Nanobody variants against an Acinetobacter DUF1376 protein

The target was a DUF1376 domain-containing protein from Acinetobacter.

Target sequence: MKDISPLIVPPLVPNLVVPPLVPPKCDLTSFHFLAIEVNNFLSSLEWISFNYVEKVAFFNLLLKSWHQIPCSSLPNDDVLLKHFSGVGQKWGKIKENVLSGWVLASDGRYYHPYVAKRALEAWLIKLNASLDANKGNEKRWNVSIDSSELLADLEEALQCLKILNPTSKTLESHVLKAIVRANKHIDNYVNLSRGDPNINKHNQTKKILNKKEDINASWERNDLTSQILESKRKN

Starting nanobody, numbered sequentially along the chain: EVQLVESGGGLVQPGRSLTLSCAASGSSLFAADVGWYRQAPGKQRELVAAIALSIIEYADSVKGRFTISRDNAKNSIYLQMNSLRPEDTALYYCARESTANYDKLYWGQGTQVTVSS

The predicted pose of the binder on its target:
């Protein structure tokens, strides 16, 4: 047998593993609107680079992803993507350019980071509202409601948002407020669990404080804290 | 058409620093799996650092000395190289993976880094 390729070495390729950009439970089918920041959208390099057919396909896919589960995702299925795109036989020629802004995640689905950011914002607010409803129902009905799953879901959503790495300048104020409250819920949960005999209190407290600093650092801490402090000082 | 242009290479003494830049046109780098690769004379091309969104990986040989970053406004990635060693001498390339066709890579032309007294 001839050995004809010992001197040929294939090039290395990037092989990062990107997790799903939103939690698997992220179901926003009850949310009828996808908010688009008009100036940012129209001036994006992605949008500017598309021809007319590509713009149609991209926008249809963007909208279709909003009510997928998880929200912001599309199946990695060329027949379905062609159908969703609305451009028929033209899909094959344009799909590489149209999908270039999408992330193929480790679950085998495409995610668009712009839609994922909007999805995480809405999902975080929805989860916080559910926590507030649980607390209200505990008072109203004098019962104890287990919120540990909701708190885990909040933490997962915050980790997804950290991977997207948006700045505080790109987050709306009601979302920033929701992030602060989400961290407070997590902190309160840790304090309640301090009575458990086998929990290392120092490590748990340090992890929570570091998580707050990580979130602030990830979102340019000075913007969030300065906005809150400046608002209070001027009143 | 994706195009990648590297810059910032040069001749430096051991222990010094350099910053490499890779500017992209034709497609956004924000979501892309993009990386720095290097090829020393007589060696195979190897991954140095890669970034996708906020997920970063480094080759073991450069951890703690090199930092990859992305500037979304300039559609560029950077490689900050500190504490340079003669072993870091190589032609450095920027590369991006196609999302729709994962076996296709877009490569820059490369920028030479030489570390010697």
């Amino acid at each position: 047998m001839k050995d004809i390729s010992p001197l040929i070495v294939p090039p290395l390729v990037p092989n990062l593993v990107v997790p799903p950009l939103v939690p698997p439970k992220c179901d926003l089918t009850s949310f009828h609107f996808l908010a688009i920041e008009v100036n940012n959208f129209l001036s994006s390099l992605e949008w500017i680079s598309f021809n007319y057919v590509e713009k149609v396909a991209f926008f249809n896919l963007l909208l279709k992803s909003w009510h997928q589960i998880p929200c912001s995702s599309l199946p990695n299925d060329d027949v379905l993507l062609k159908h969703f795109s609305g451009v028929g036989q033209k899909w094959g020629k344009i799909k590489e350019n149209v999908l270039s802004g999408w992330v193929l995640a480790s679950d085998g689905r495409y995610y668009h980071p712009y839609v994922a950011k909007r999805a995480l914002e809405a999902w975080l607010i929805k989860l916080n509202a559910s926590l507030d409803a649980n607390k209200g129902n505990e008072k109203r009905w004098n019962v104890s409601i287990d919120s540990s799953e909701l708190l885990a879901d909040l933490e997962e959503a915050l980790q997804c948002l950290k991977i997207l790495n948006p700045t505080s300048k790109t987050l709306e104020s009601h979302v920033l407020k929701a992030i602060v409250r989400a961290n407070k819920h997590i902190d309160n949960y840790v304090n309640l669990s301090r009575g458990d005999p086998n929990i290392n209190k120092h490590n748990q407290t340090k992890k929570i404080l570091n998580k707050k600093e990580d979130i602030n650092a990830s979102w340019e801490r000075n913007d969030l804290t300065s906005q809150i402090l400046e608002s209070k000082r001027k009143n | 058409e994706v195009q990648l242009v590297e810059s910032g290479g040069g001749l430096v003494q051991p222990g010094r620093s350099l910053t490499l830049s890779c500017a992209a046109s034709g497609s956004s780098l924000f979501a892309a799996d993009v990386g720095w690769y290097r090829q020393a004379p007589g060696k195979q091309r190897e991954l140095v650092a890669a970034i996708a969104l906020s997920i970063i990986e480094y080759a073991d040989s450069v951890k703690g000395r090199f930092t990859i970053s992305r500037d979304n406004a300039k559609n560029s990635i950077y490689l900050q190289m500190n504490s340079l060693r003669p072993e870091d001498t190589a032609l450095y390339y920027c590369a991006r993976e196609s999302t729709a066709n994962y076996d296709k890579l877009y490569w820059g032309q490369g920028t030479q880094v030489t570390v010697s007294s």

All structures and binding effects here were computed rather than measured, and may be mistaken.

The first variant, S54M in CDR2, was predicted to bind far more weakly than the starting design, which remained the baseline. The binder's Ser54 had rested against target Ile163 and hydrogen bonded to its backbone, including a bond between the two main chains. With methionine, no reliable binding position emerged. Such a close approach probably left little room for a long side chain.

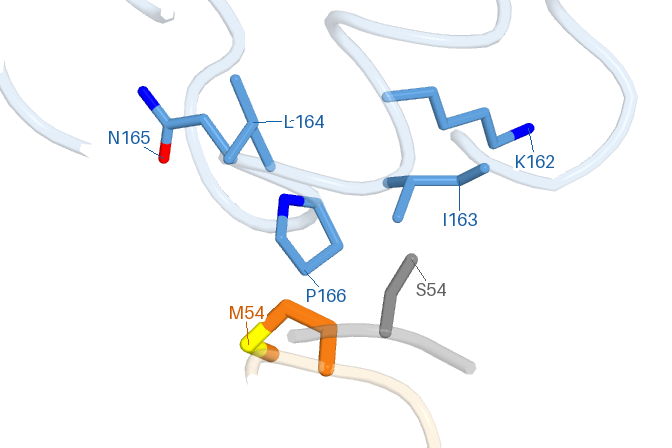
S54M near target Lys162 to Pro166, with the old side chain gray, the new one orange and target residues blue. In every panel, a dashed line is a polar contact in that particular model; the description keeps to bonds found in a majority of the models.

Swapping I55V in CDR2 together with A100V in CDR3 gave a variant predicted to bind more weakly. The binder's Ile55 had lain against target Val18, Pro19 and Ile163, and its Ala100 against target Glu96 and Leu99. One swap trimmed a hydrophobic side chain and the other enlarged one, but the resulting complex was too uncertain to show which mattered.

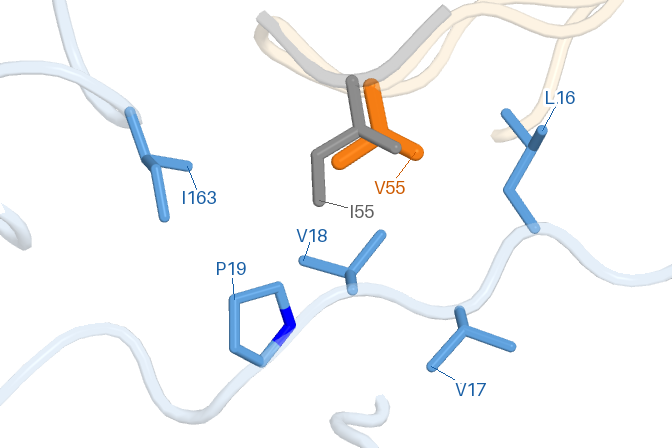
I55V beside target Leu16, Val18, Pro19 and Ile163.

With A50F and L53S, both in CDR2, the nanobody was predicted to bind much more weakly and could not be placed with confidence. Its Ala50 had touched target Leu16, while its Leu53 had sat among target Leu21, Pro113, Ile163 and Leu164. Serine would cover that greasy patch poorly, and phenylalanine might crowd the space that held alanine.

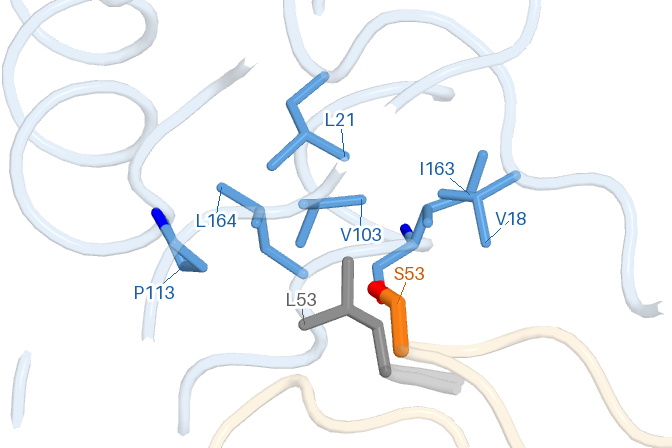
L53S, overlaid on the earlier design's pose, among target Leu21, Pro113, Ile163 and Leu164.

A31R in CDR1 and A52V in CDR2 made a variant that was also predicted to bind far more weakly. The binder's Ala31 had leaned on target Pro113, and its Ala52 had grazed target Leu16 and Val18. Both swaps added bulk close to nonpolar residues, so crowding was plausible, although there was no dependable structure to confirm it.

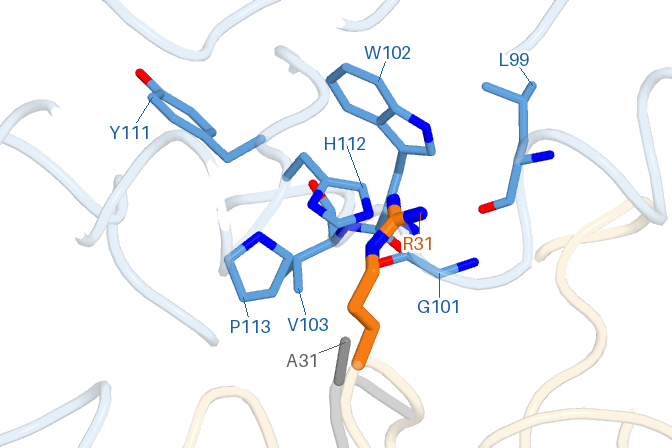
A31R, overlaid on the earlier design's pose, near target Gly101, Trp102 and Pro113.

With A100V alone, the nanobody was predicted to bind more tightly, and this became the baseline. Its Val100 met the same target residues as alanine had, Glu96 and Leu99, and presumably covered more of their helix with its two extra carbons. Elsewhere, binder Tyr37 lost contact with target Pro14. Since A100V helped by itself, I55V was the likely liability in the earlier pair.

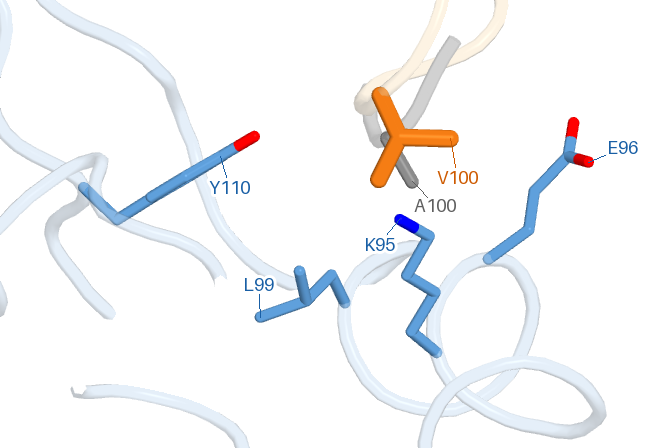
A100V beside target Lys95, Glu96, Leu99 and Tyr110.

The CDR1 swap D33I produced a variant predicted to bind more tightly, and it was carried forward. In the baseline, binder Asp33 had hydrogen bonded to the backbone of target Leu16, whereas isoleucine lay against target Pro14. The binder's Ala50 moved its contact from Leu16 to that same proline, and its Tyr37 and Glu57 gained hydrogen bonds to the target backbone at Leu12 and Asn15, respectively. Burying a charge is costly, so a nonpolar residue probably suited this largely hydrophobic loop better.

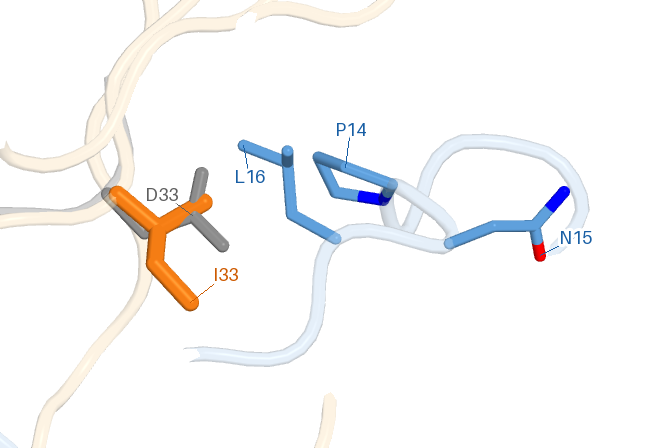
D33I next to target Pro14, Asn15 and Leu16.

After I51T in CDR2, predicted binding was essentially unchanged, and the baseline kept isoleucine. Either residue only brushed target Leu16, which suggested that this position contributed little to the interface.

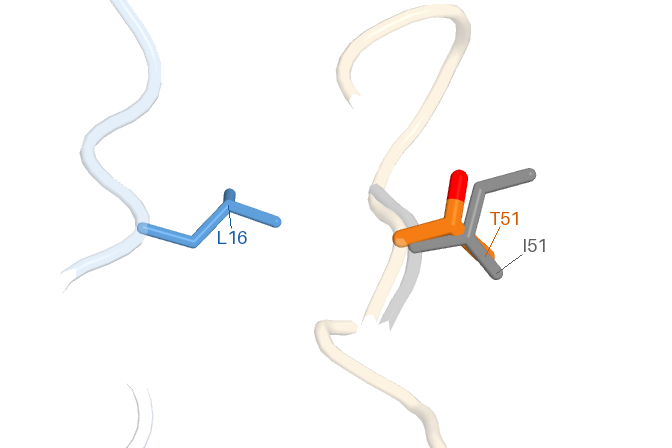
I51T with target Leu16.

A variant combining I55G and V100P was predicted to bind far more weakly. The binder's Ile55 had contacted target Leu16, Val18 and Ile163, but glycine, with no side chain, barely reached Leu16. Binder Pro100 kept target Leu99 and exchanged Glu96 for Tyr110. The nanobody shifted, gaining contacts with target Asn97 and Ser100 while its Ala31 and Ile33 left their proline partners. The damage fitted the earlier suspicion about shrinking Ile55, though proline's constraint on CDR3 could also have contributed.

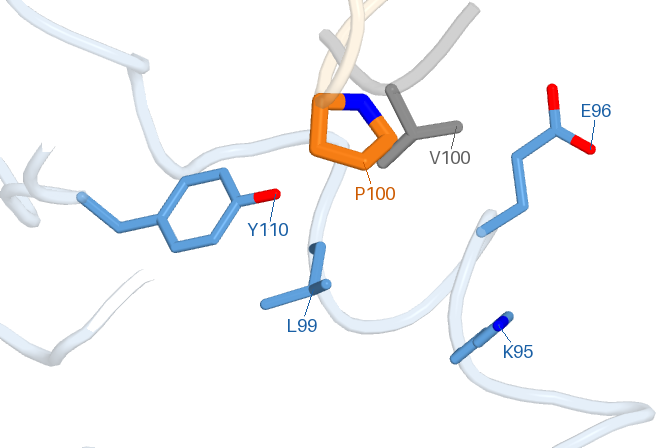
V100P beside target Lys95, Glu96, Leu99 and Tyr110.

The CDR3 swaps S98R and Y106K left the nanobody predicted to bind much more weakly. Its Ser98 and Tyr106 had both hydrogen bonded to target Glu96. Positive charges might seem natural partners for a glutamate, yet Arg98 bonded to its backbone and Lys106 found no lasting partner. The geometry of the original neutral pair apparently mattered more than opposite charge.

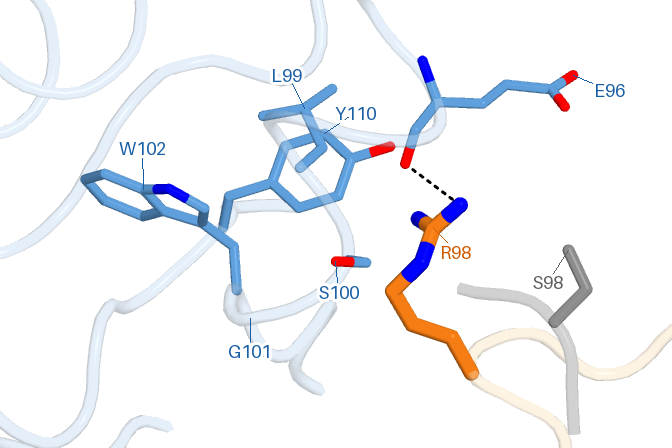
S98R near target Glu96, Leu99, Ser100 and Tyr110.

Tried by itself, A50F gave a variant predicted to bind far more weakly. Binder Ala50 had sat against target Pro14, while the new ring reached target Leu12 and Val17 and the nanobody moved. Binder Leu47 came away from target Pro14, and binder Glu57 lost its hydrogen bond to target Asn15. Even beside a hydrophobic loop, the ring seemed too large to fit without disturbing its neighbors.

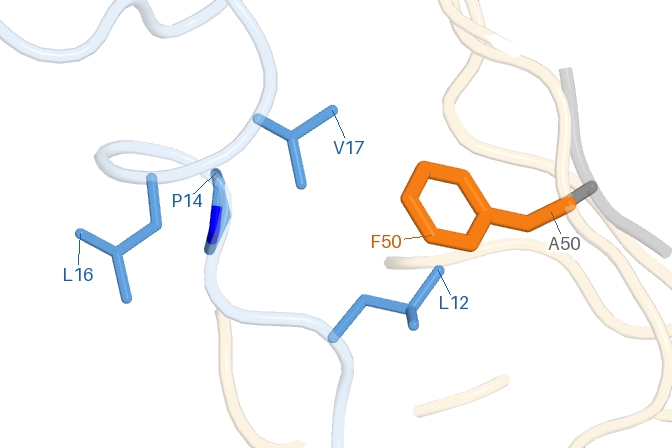
A50F among target Leu12, Pro14, Leu16 and Val17.

When CDR3 received E97D and S98G, the nanobody was predicted to bind more weakly. Its Glu97 had only skimmed target Val13, and the shorter aspartate made no consistent contact. Gly98 lacked serine's hydroxyl and lost the hydrogen bond to target Glu96. That loss was a plausible cause, but the two swaps were not separated.

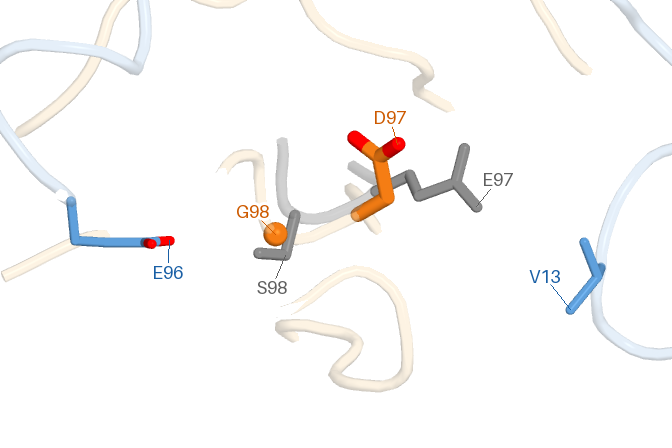
S98G and E97D with target Val13 and Glu96.

Pairing S27E and F30L in CDR1 yielded a variant predicted to bind far more weakly, with no trustworthy placement on the target. The binder's Ser27 had lightly touched target Leu45 and Ser100, and its Phe30 had rested on target Pro113. Aromatic rings pack well against proline, so leucine may have been a poor substitute, or the added charge may have been unwelcome.

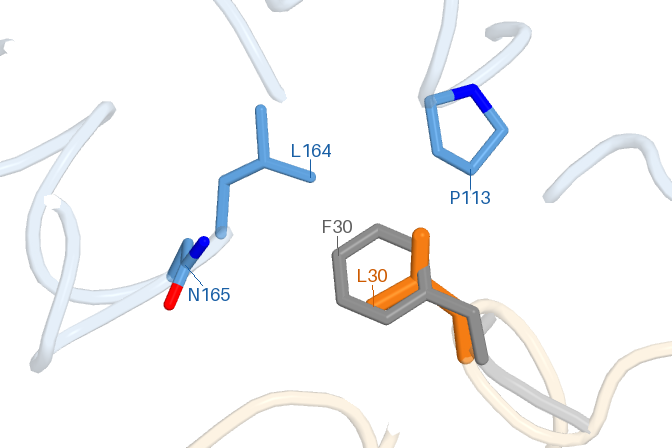
F30L near target Pro113, Leu164 and Asn165.

The variant with F30Y and S98R was predicted to bind more weakly. Locally it looked attractive: binder Tyr30 stayed on target Pro113 and hydrogen bonded to the backbone of Leu164, while binder Arg98 formed a salt bridge with target Glu96. However, the nanobody shifted, its Leu47 and Ala50 left target Pro14, and its Glu57 lost the bond to target Asn15. Those losses may have outweighed the gains.

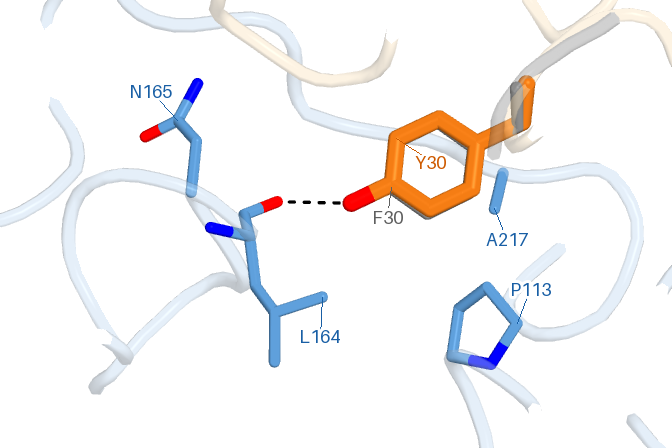
F30Y near target Pro113, Leu164 and Asn165.

With S28T in CDR1 and Y102H in CDR3, the nanobody was predicted to bind more tightly, and both swaps entered the baseline. Its Thr28 grazed target Gly101 as well as Leu45, which serine had already reached. Its His102 brushed target Val13, where tyrosine had held no stable contact. Binder Ala31 also gained contact with target Gly101, while binder Thr99 lost a hydrogen bond to target Tyr110. These small changes did not clearly explain the improvement.

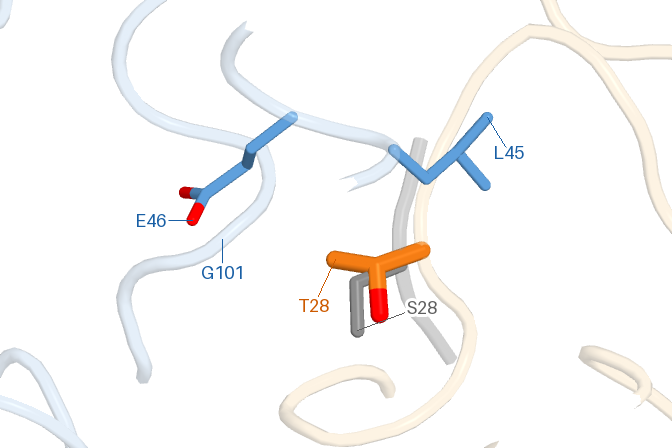
S28T beside target Leu45, Glu46 and Gly101.

E57D in CDR2 with H102A gave a variant predicted to bind about as tightly as the baseline, and neither swap was kept. Binder Glu57 had lain along target Pro14, Asn15 and Leu16 and bonded to the Asn15 backbone, whereas aspartate scarcely reached Leu16. Binder Ala102, like histidine, just touched target Val13. The glutamate's contacts may have been worth less than they appeared, unless the alanine compensated.

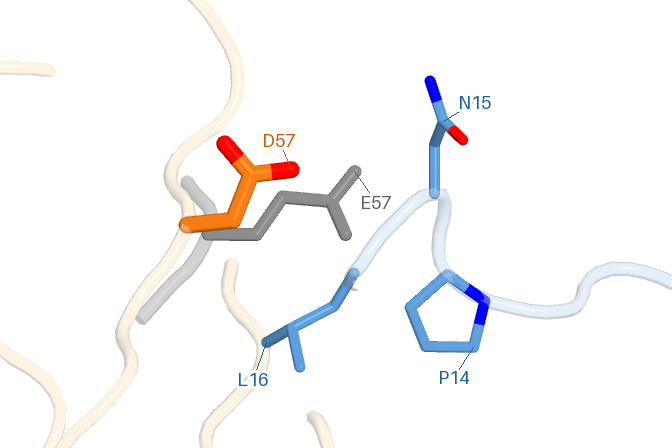
E57D alongside target Pro14, Asn15 and Leu16.

Carrying E97Q and H102P in CDR3, the next variant was predicted to bind more tightly and became the baseline. Binder Gln97 kept a faint contact with target Val13 but not Pro14, and binder Pro102 skimmed target Leu104 in addition to Val13. Farther away, binder Leu53 gained contact with target Leu164, and binder Glu57 left target Pro14. Removing a charge or stiffening the loop might have helped, but the contacts did not settle the cause.

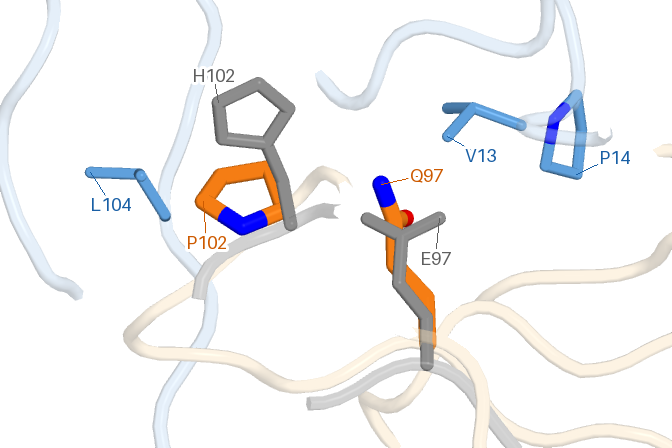
H102P and E97Q with target Val13, Pro14 and Leu104.

That variant was the best overall and was predicted to bind far more tightly than the start. It carried S28T, D33I, E97Q, A100V and Y102P.

Final sequence: EVQLVESGGGLVQPGRSLTLSCAASGSTLFAAIVGWYRQAPGKQRELVAAIALSIIEYADSVKGRFTISRDNAKNSIYLQMNSLRPEDTALYYCARQSTVNPDKLYWGQGTQVTVSS

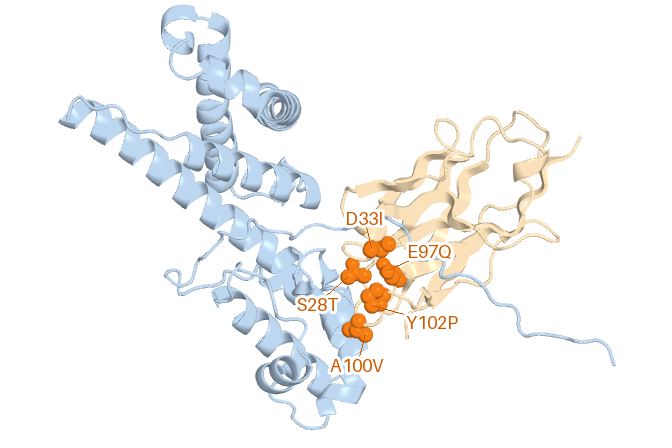
The whole final complex, with the target pale blue, the binder pale orange and side chains that differ from the start as orange spheres.

Overall, the predictions favored nonpolar side chains sized to fit the target's hydrophobic patches. Along the target loop from Leu12 to Val18, that meant isoleucine at binder position 33 and a small alanine at 50. In the best design, binder Leu53 and Ile55 covered the patch around target Ile163, with Ser54 bonding to the backbone there, while binder Phe30 and Ala31 met target Pro113. At the target helix bearing Glu96 and Leu99, the favored binder residues were Val100 and the neutral hydrogen bond donors Ser98 and Tyr106. Binder Thr28, Gln97 and Pro102 also accompanied gains, though, like many of these preferences, they were tested only in paired swaps.

The predictions argued most directly against bulk at binder positions 50 and 54. Paired swaps also cautioned against shrinking Leu53 or Ile55, replacing Phe30, and trading the partners of target Glu96 for long, positively charged residues. New contacts brought no predicted benefit in the variants that shifted the nanobody and loosened its hold on target Pro14.